Mutating a minibinder against a Trinickia DUF3757 protein

The target, a DUF3757 domain-containing protein from Trinickia: MPNLNRYVRAVSLLCVIAVGHAEATTLTGIFSGQGRPCWGRLRLTSKTIEWTTPYSACKATAYDVVEQDLKSKAPIASYRLKQRNSACRFPYISVKFDPAYPDYWQLVGYASKKAFEQRKEDGPEQQDQRLECSARKLE

The starting binder, 68 residues long: VLSPGGSEDVKDAEEAKRLVRELAEEFDYEFIELEGEDPNEIPVAALRAKNGLQPYFYNKKTKKVEAA

Here is the predicted structure of the unmutated complex.
């Protein structure tokens, strides 16, 4: 009675579909600026950013994400606007949250790329090159 | 009648907004709505001319719409 012993080892290919975890969230929302220099709205979608204040009106435009950490306790995202209308003072905008002040987000407009690059410096010259707004997130 | 950069007596914020909108229409300025409020004032709009934005506020104490 002949027995054929044949081992066929099936190599299980686990197709781990590495769904790229660009599920690292995209920040979206409507932010209502507080106080006279900041009254207005920032509207942020997955594709466009729009920001109106009394002294600068950035019409909706596409953006590049130049900084993002949305999974920490202090989320931050920074955007370079791809187009600017003449009433828009800010080629760079940051949206950030400080958990010490949970009722507000911070919106920061930078008047230039240089101002954005110096964003961690806090002297009078740098402050003159940016607008900082506390805002409530409505959505 | 509200003039560019001017001030006018109004009875409330709704009339302030109407006057600023009429000003924008008369001079062909873009009317850009603002949002906010505090105890003293309500932003009405910023009007865009060639040289930039001119915001207008309603002053609750004086009952005026005024350029900022």
């Amino acid at each position: 009675m002949p027995n054929l012993n044949r081992y066929v080892r099936a190599v299980s290919l686990l197709c781990v579909i590495a769904v790229g975890h660009a599920e690292a969230t995209t920040l979206t929302g409507i932010f209502s600026g507080q106080g006279r220099p900041c009254w207005g709205r920032l509207r942020l979608t997955s594709k466009t950013i729009e920001w109106t204040t009394p002294y600068s009106a950035c019409k909706a435009t596409a953006y590049d994400v130049v900084e993002q950490d949305l999974k920490s306790k202090a989320p931050i995202a920074s955007y370079r606007l791809k187009q600017r209308n003449s009433a828009c003072r800010f080629p760079y905008i940051s949206v950030k949250f400080d958990p010490a002040y949970p009722d507000y987000w911070q919106l920061v407009g930078y008047a230039s790329k240089k101002a954005f690059e110096q964003r961690k410096e806090d002297g009078p010259e740098q402050q003159d090159q940016r607008l900082e707004c506390s805002a409530r997130k409505l959505e | 009648v509200l003039s560019p950069g001017g001030s006018e007596d109004v009875k409330d914020a709704e009339e302030a907004k109407r006057l600023v909108r009429e000003l924008a229409e008369e001079f062909d300025y873009e009317f850009i709505e603002l949002e906010g409020e505090d105890p003293n004032e309500i932003p009405v709009a910023a009007l865009r001319a060639k040289n930039g934005l001119q915001p207008y506020f309603y002053n609750k104490k004086t009952k005026k719409v005024e350029a900022a």

The site on the target includes a loop bearing R36, W39 and G40, the adjoining strand residue R41, the stretch from P54 to K59, and a loop bearing S86 and A87. The binder meets it with strands and a loop. All structures and outcomes here come from computation, so measurements at the bench might tell a different story. Residues belong to the binder unless marked as the target's, and each mutant is made from, and compared with, the running best.

1. Problem: What does the loop mutation D38M do to the starting design? Solution: It is predicted to be deleterious. D38 rests against target W39, whereas the methionine mutant cannot be placed reliably on the target. A short, charged side chain may suit this loop better, but there are no new contacts to check that against.

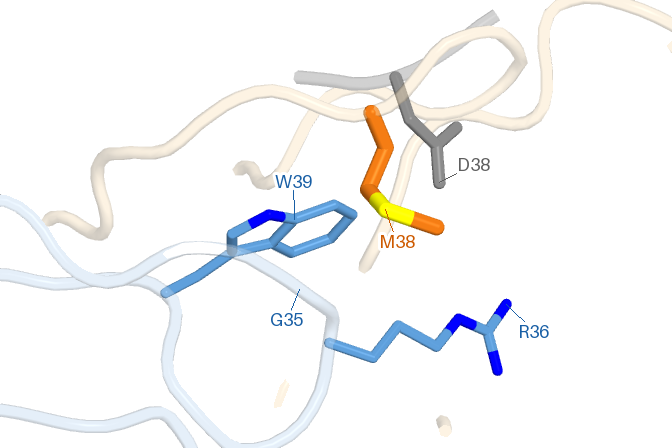
D38M, with the old side chain in gray, the new one in orange, and target G35, R36 and W39 in blue. In every panel, a dashed line is a polar contact in that particular model; the text counts only contacts that most of the models share.

2. Problem: How do the strand mutations P43W, L53N and P55F fare together? Solution: The mutant is predicted to bind far worse. Originally P43 lies against target W39, L53 against target Y55 and S56, and P55 against target P54 and Y55. No dependable arrangement emerges afterward. Bulky rings replacing prolines, or an amide replacing leucine, could each spoil that fit.

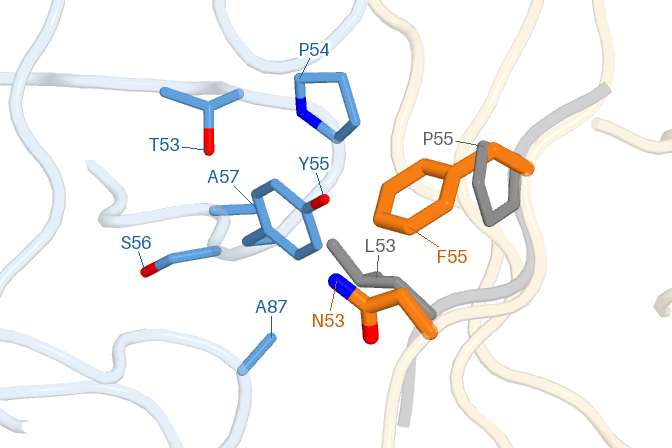
L53N and P55F beside target P54, Y55 and S56.

3. Problem: What follows from E37F, in the loop? Solution: The modelled interface improves greatly, and this mutant becomes the running best. E37 only grazes target W39, while F37 settles against target S32, Q34 and R136. The ring probably helps by covering surface that glutamate leaves unused, since even polar residues offer carbon atoms to lie against.

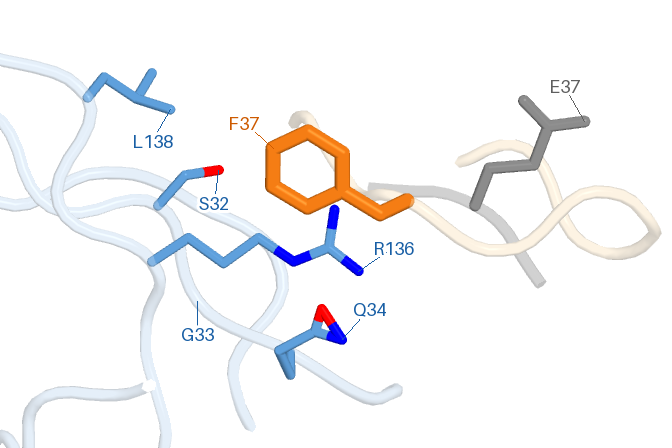
E37F with target S32, Q34 and R136.

4. Problem: What happens with E41D, L53A and P55E in the strands, plus A68V at the chain's end? Solution: The combination is predicted to be strongly deleterious. In the running best, E41 forms a salt bridge with target R36, L53 and P55 cover target P54 and Y55, and A68 just brushes that tyrosine. The mutant's placement is uncertain. Lost hydrophobic cover is plausible, though no single mutation can be blamed.

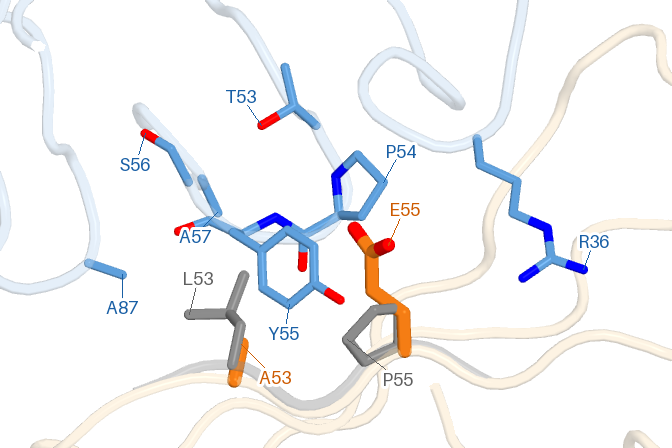
L53A and P55E overlaid on the earlier pose, near target P54, Y55 and S56.

5. Problem: How does the binder respond to I32V, E35D and E41V? Solution: Predicted binding is far worse. Beforehand, I32 touches target A57, E41 pairs with target R36, and E35 makes a backbone hydrogen bond to target G40 and a salt bridge to target R41. No trustworthy complex results. Shortening one acid and removing another may disturb these charge pairs, but the effects are not separated.

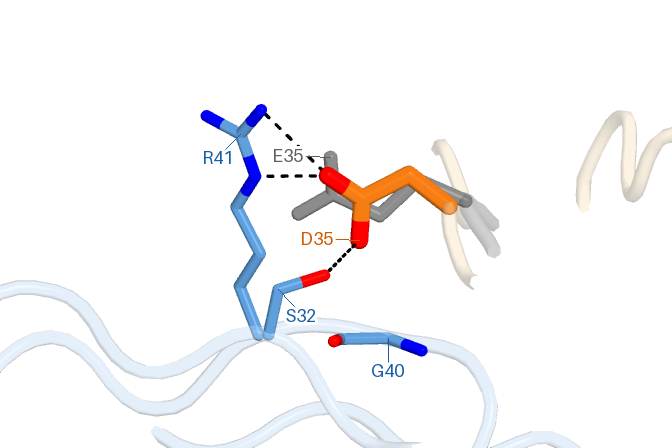
E35D with target S32, G40 and R41.

6. Problem: What does E35N do by itself? Solution: The modelled interface deteriorates sharply. In this loop position, asparagine keeps the backbone hydrogen bond to target G40 and still touches target G40 and R41, but the salt bridge disappears. That suggests the negative charge, and the reach to deliver it, matter greatly.

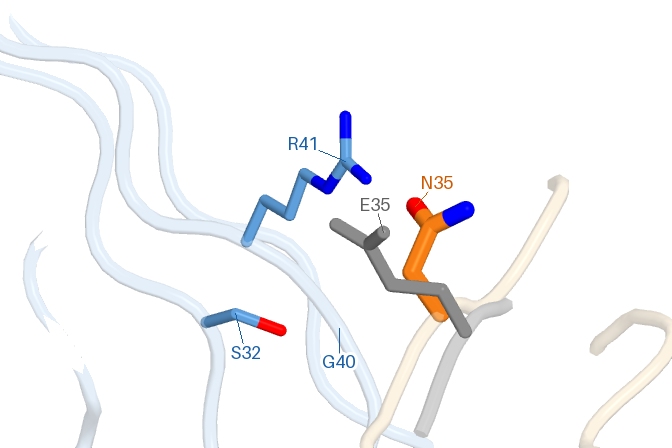
E35N beside target S32, G40 and R41.

7. Problem: What comes of combining the strand mutations E41D, R48I and P55E? Solution: This mutant is predicted to bind much worse. R48 sits near the like charge of target K59, but also hydrogen bonds to target S86 and leans on target A87. Isoleucine cannot make that side-chain bond, and P55E brings charge to a position facing the target's P54 and Y55 rings. With no reliable placement, these remain possible causes, as does the shorter acid at 41.

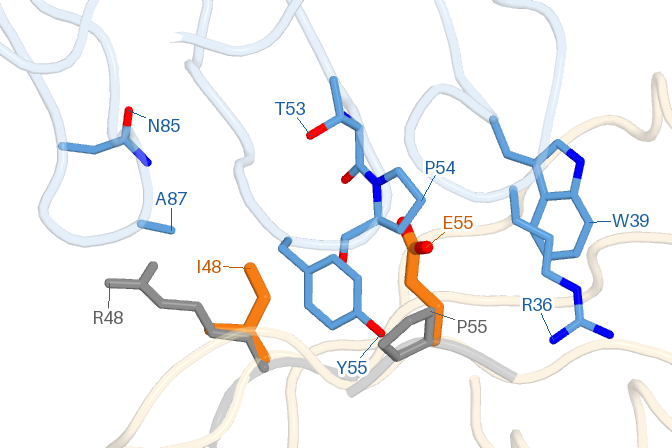
P55E and R48I overlaid on the earlier pose, near target P54, Y55 and A87.

8. Problem: How does a threonine in the loop, E35T, perform? Solution: It is predicted to be highly deleterious. T35 retains the backbone pairing with target G40 and adds a hydrogen bond to that residue's backbone. However, the salt bridge to target R41 and the packing on target G40 and R41 vanish, and I32 leaves target A57. The added bond seems a poor substitute.

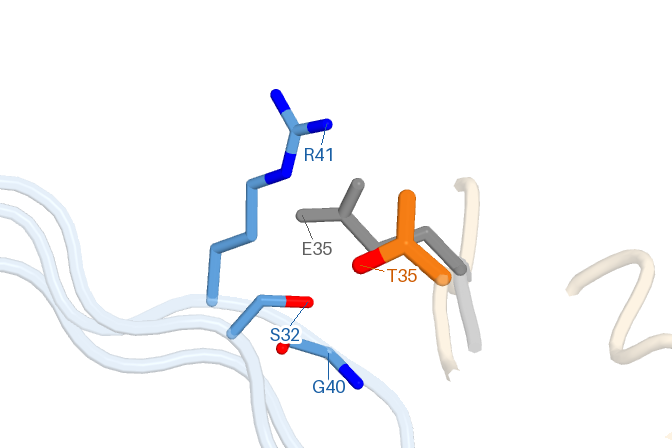
E35T near target S32, G40 and R41.

9. Problem: What is the effect of A46S, in the third strand? Solution: It is predicted to be beneficial and is carried forward. A46 scarcely reaches target P54, whereas serine hydrogen bonds to its backbone. A small hydroxyl satisfying a backbone carbonyl probably explains the gain, even though F37 loses contact with target S32.

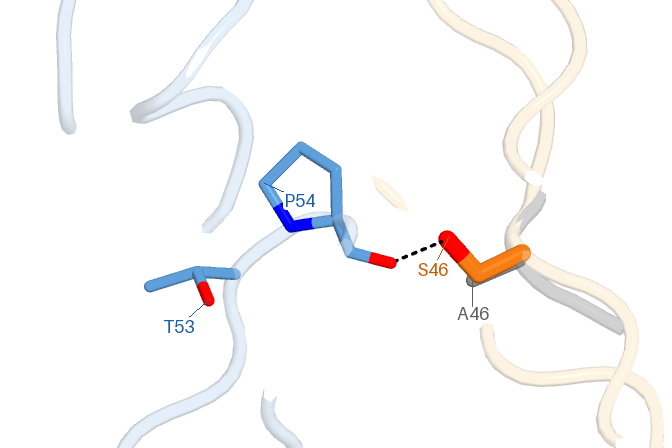
A46S with target T53 and P54.

10. Problem: What do K17E in the helix, R48K in the third strand and A49G in the following loop do? Solution: The modelled interface improves, and all three join the running best. Positions 17 and 49 have no lasting target contact before or after. K48 stays against target A87 but lacks arginine's hydrogen bond to target S86. These contacts do not explain the gain.

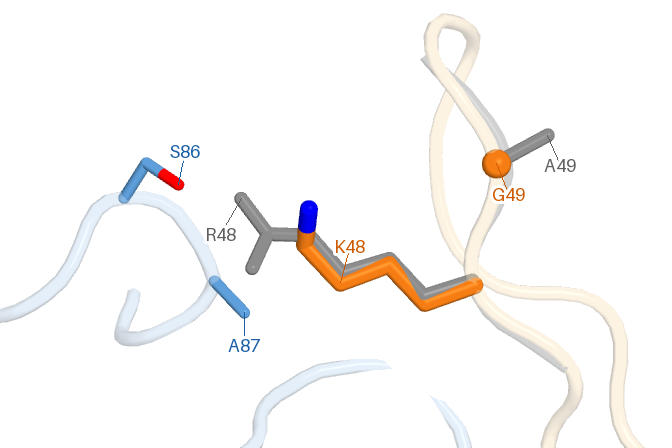
R48K and A49G near target S86 and A87.

11. Problem: How do F37E, S46T and K48R compare with the running best? Solution: Together they are predicted to bind worse. F37's contacts with target S32, G33, Q34 and R136 give way to a glancing touch on target W39, a residue that L34 no longer meets. R48 brings positive charge near target K59, while T46 keeps the bond to target P54 and also presses against it. Lost packing and repulsion may both contribute.

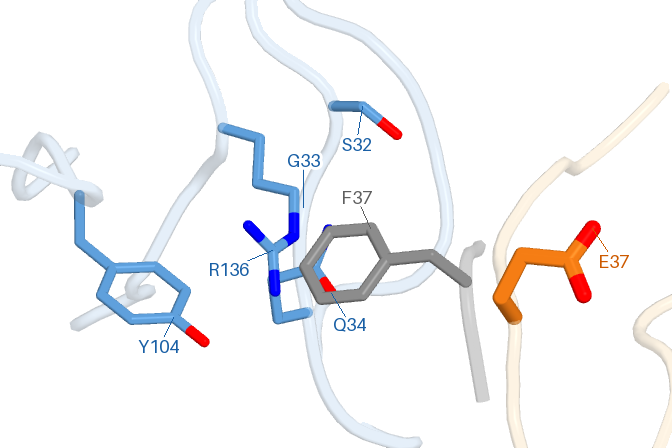
F37E with target S32, G33, Q34 and R136.

12. Problem: What results from I32A, E35V, P43L and L53I? Solution: The modelled interface deteriorates severely. The original residues span the site, touching target A57, R41, W39 and Y55 respectively, and the mutant finds no convincing position. Valine cannot form E35's salt bridge, which fits the single mutants at 35, although the other mutations may add to the damage.

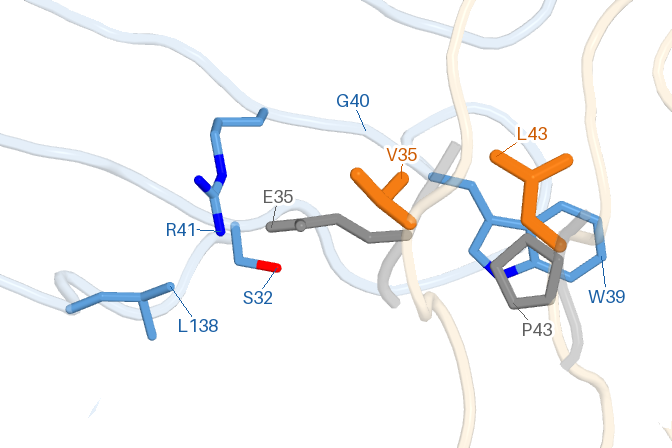
E35V and P43L overlaid on the earlier pose, near target W39, G40 and R41.

13. Problem: How does a mutant carrying F37L, K48W and F57D fare? Solution: It is predicted to bind far worse. In the running best, F37 covers the patch around target Q34, K48 touches target A87, and F57, in the fourth strand, lies against target R36 and W39. The mutant's geometry is unresolved. Trading a ring beside tryptophan for a small acid could be costly, but that mutation is not tested alone.

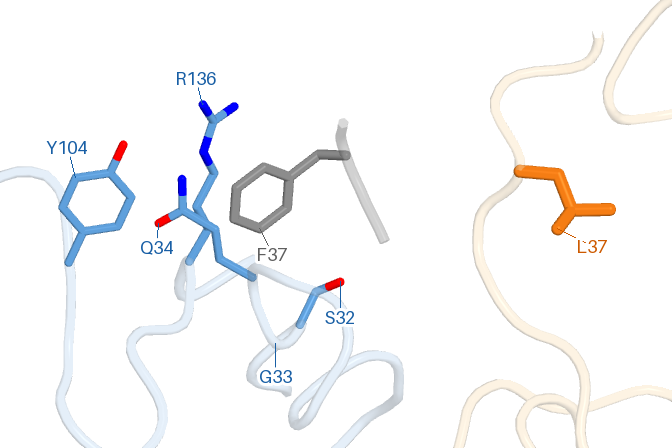
F37L overlaid on the earlier pose, near target S32, Q34 and R136.

14. Problem: What about F37E, S46V and P55T? Solution: This set is predicted to be strongly deleterious. It removes the ring lying near target Q34, the hydroxyl bonded to target P54, and the proline against target P54 and Y55. Any of these losses might matter, and the complex is too uncertain to show what replaces them.

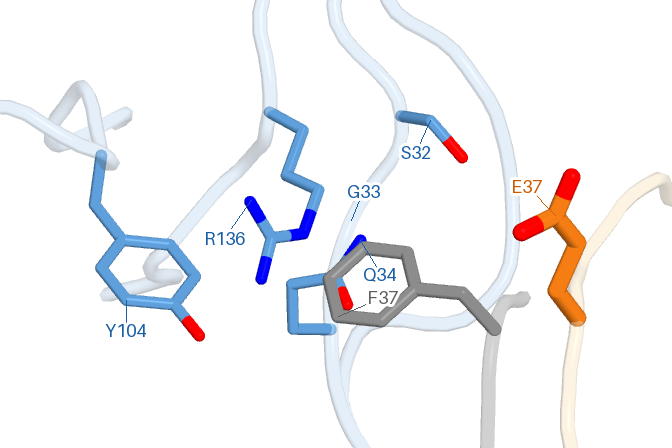
F37E beside target S32, G33, Q34 and R136.

15. Problem: What happens when E8A and E41F in the strands accompany F37E and P39E in the loop? Solution: The mutant is predicted to bind better and becomes the running best. F41 lies against target R36 and W39, giving up E41's salt bridge, while D38 now pairs with target R36 and touches target W39. K48 gains a hydrogen bond to target S86. Meanwhile F37's packing goes, L34 leaves target W39, and F57 leaves target R36. Positions 8 and 39 make no steady contact in either form. The rearrangement around target R36 may outweigh the losses, but no mutation earns the credit alone.

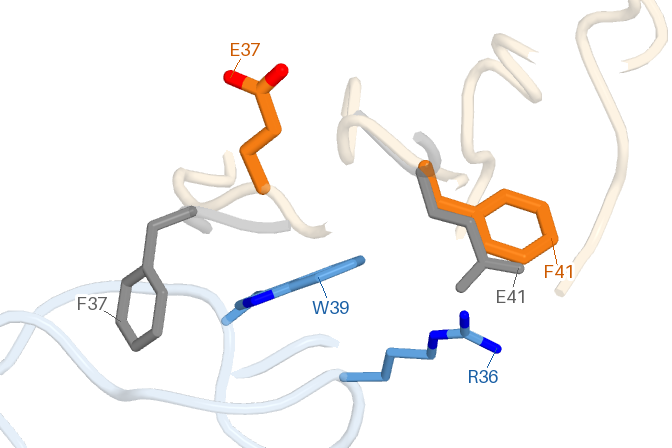
F37E and E41F near target R36 and W39, with the old binder overlaid on the new pose.

16. Problem: What does P55F do on its own? Solution: It is predicted to be deleterious. Phenylalanine keeps the contacts with target P54 and Y55 and reaches target W39, and L34 gains target T53. Yet F57 loses target W39, and A68 loses its backbone hydrogen bond to target Y55. The larger ring appears to win contact at the expense of other binder residues.

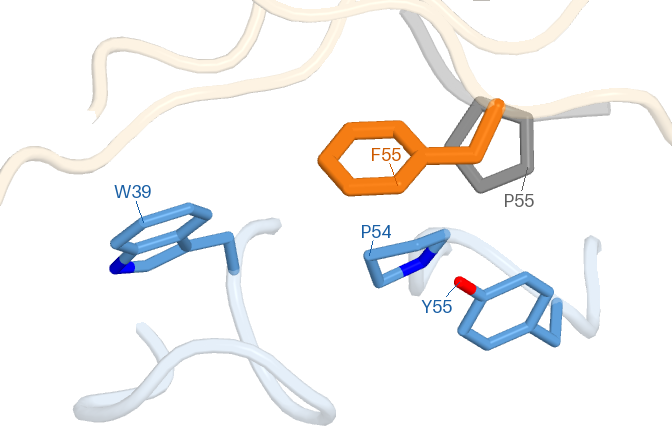
P55F with target W39, P54 and Y55.

17. Problem: What is the outcome of E30Y and I32M in the second strand, with E35R and E37D in the loop? Solution: The modelled interface deteriorates greatly. Beforehand, E30 and E35 form salt bridges with target K59 and R41 respectively, I32 touches target A57, and E37 skims target W39. The mutant has no well-defined placement. Losing those charge pairs and setting arginine opposite target R41 are plausible causes.

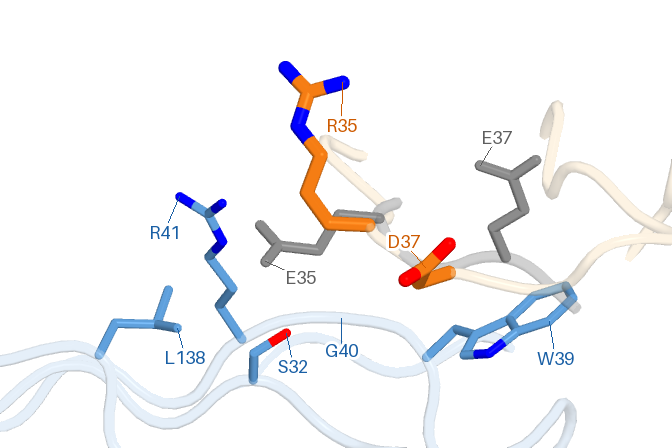
E35R and E37D beside target W39, G40 and R41.

The overall best is mutant 15, which is predicted to bind far better than the start. It carries E8A, K17E, P39E, E41F, A46S, R48K and A49G, with position 37 back at glutamate.

Its sequence: VLSPGGSADVKDAEEAERLVRELAEEFDYEFIELEGEDENFIPVASLKGKNGLQPYFYNKKTKKVEAA

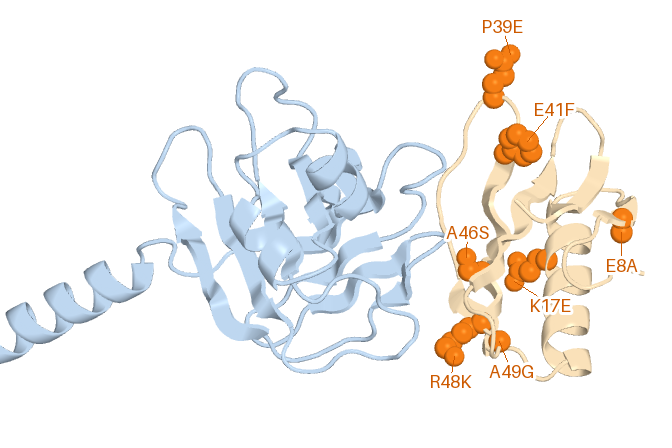
The whole final complex, with the target in pale blue, the binder in pale orange, and side chains that differ from the start as orange spheres.

The predictions most clearly favor glutamate at binder position 35, pairing with target R41 while its backbone bonds to target G40. They also favor serine at 46 for the backbone of target P54. Around target R36 and W39, the preferred design combines an acid at 38 with the rings of F41, P43 and F57. Phenylalanine at 37 helps greatly in an earlier background, but the best design does without it.

Along target P54 to A57, the predictions favor compact proline at 55, accompanied by nonpolar I32, L34 and L53, whose separate contributions are untested. E30 pairs with target K59, K48 meets target S86 and A87, and the backbone of A68 bonds to target Y55. The changes to avoid, as modelled, are shortening, neutralizing or reversing the acid at 35, putting methionine at 38, and adding a bulky ring at 55.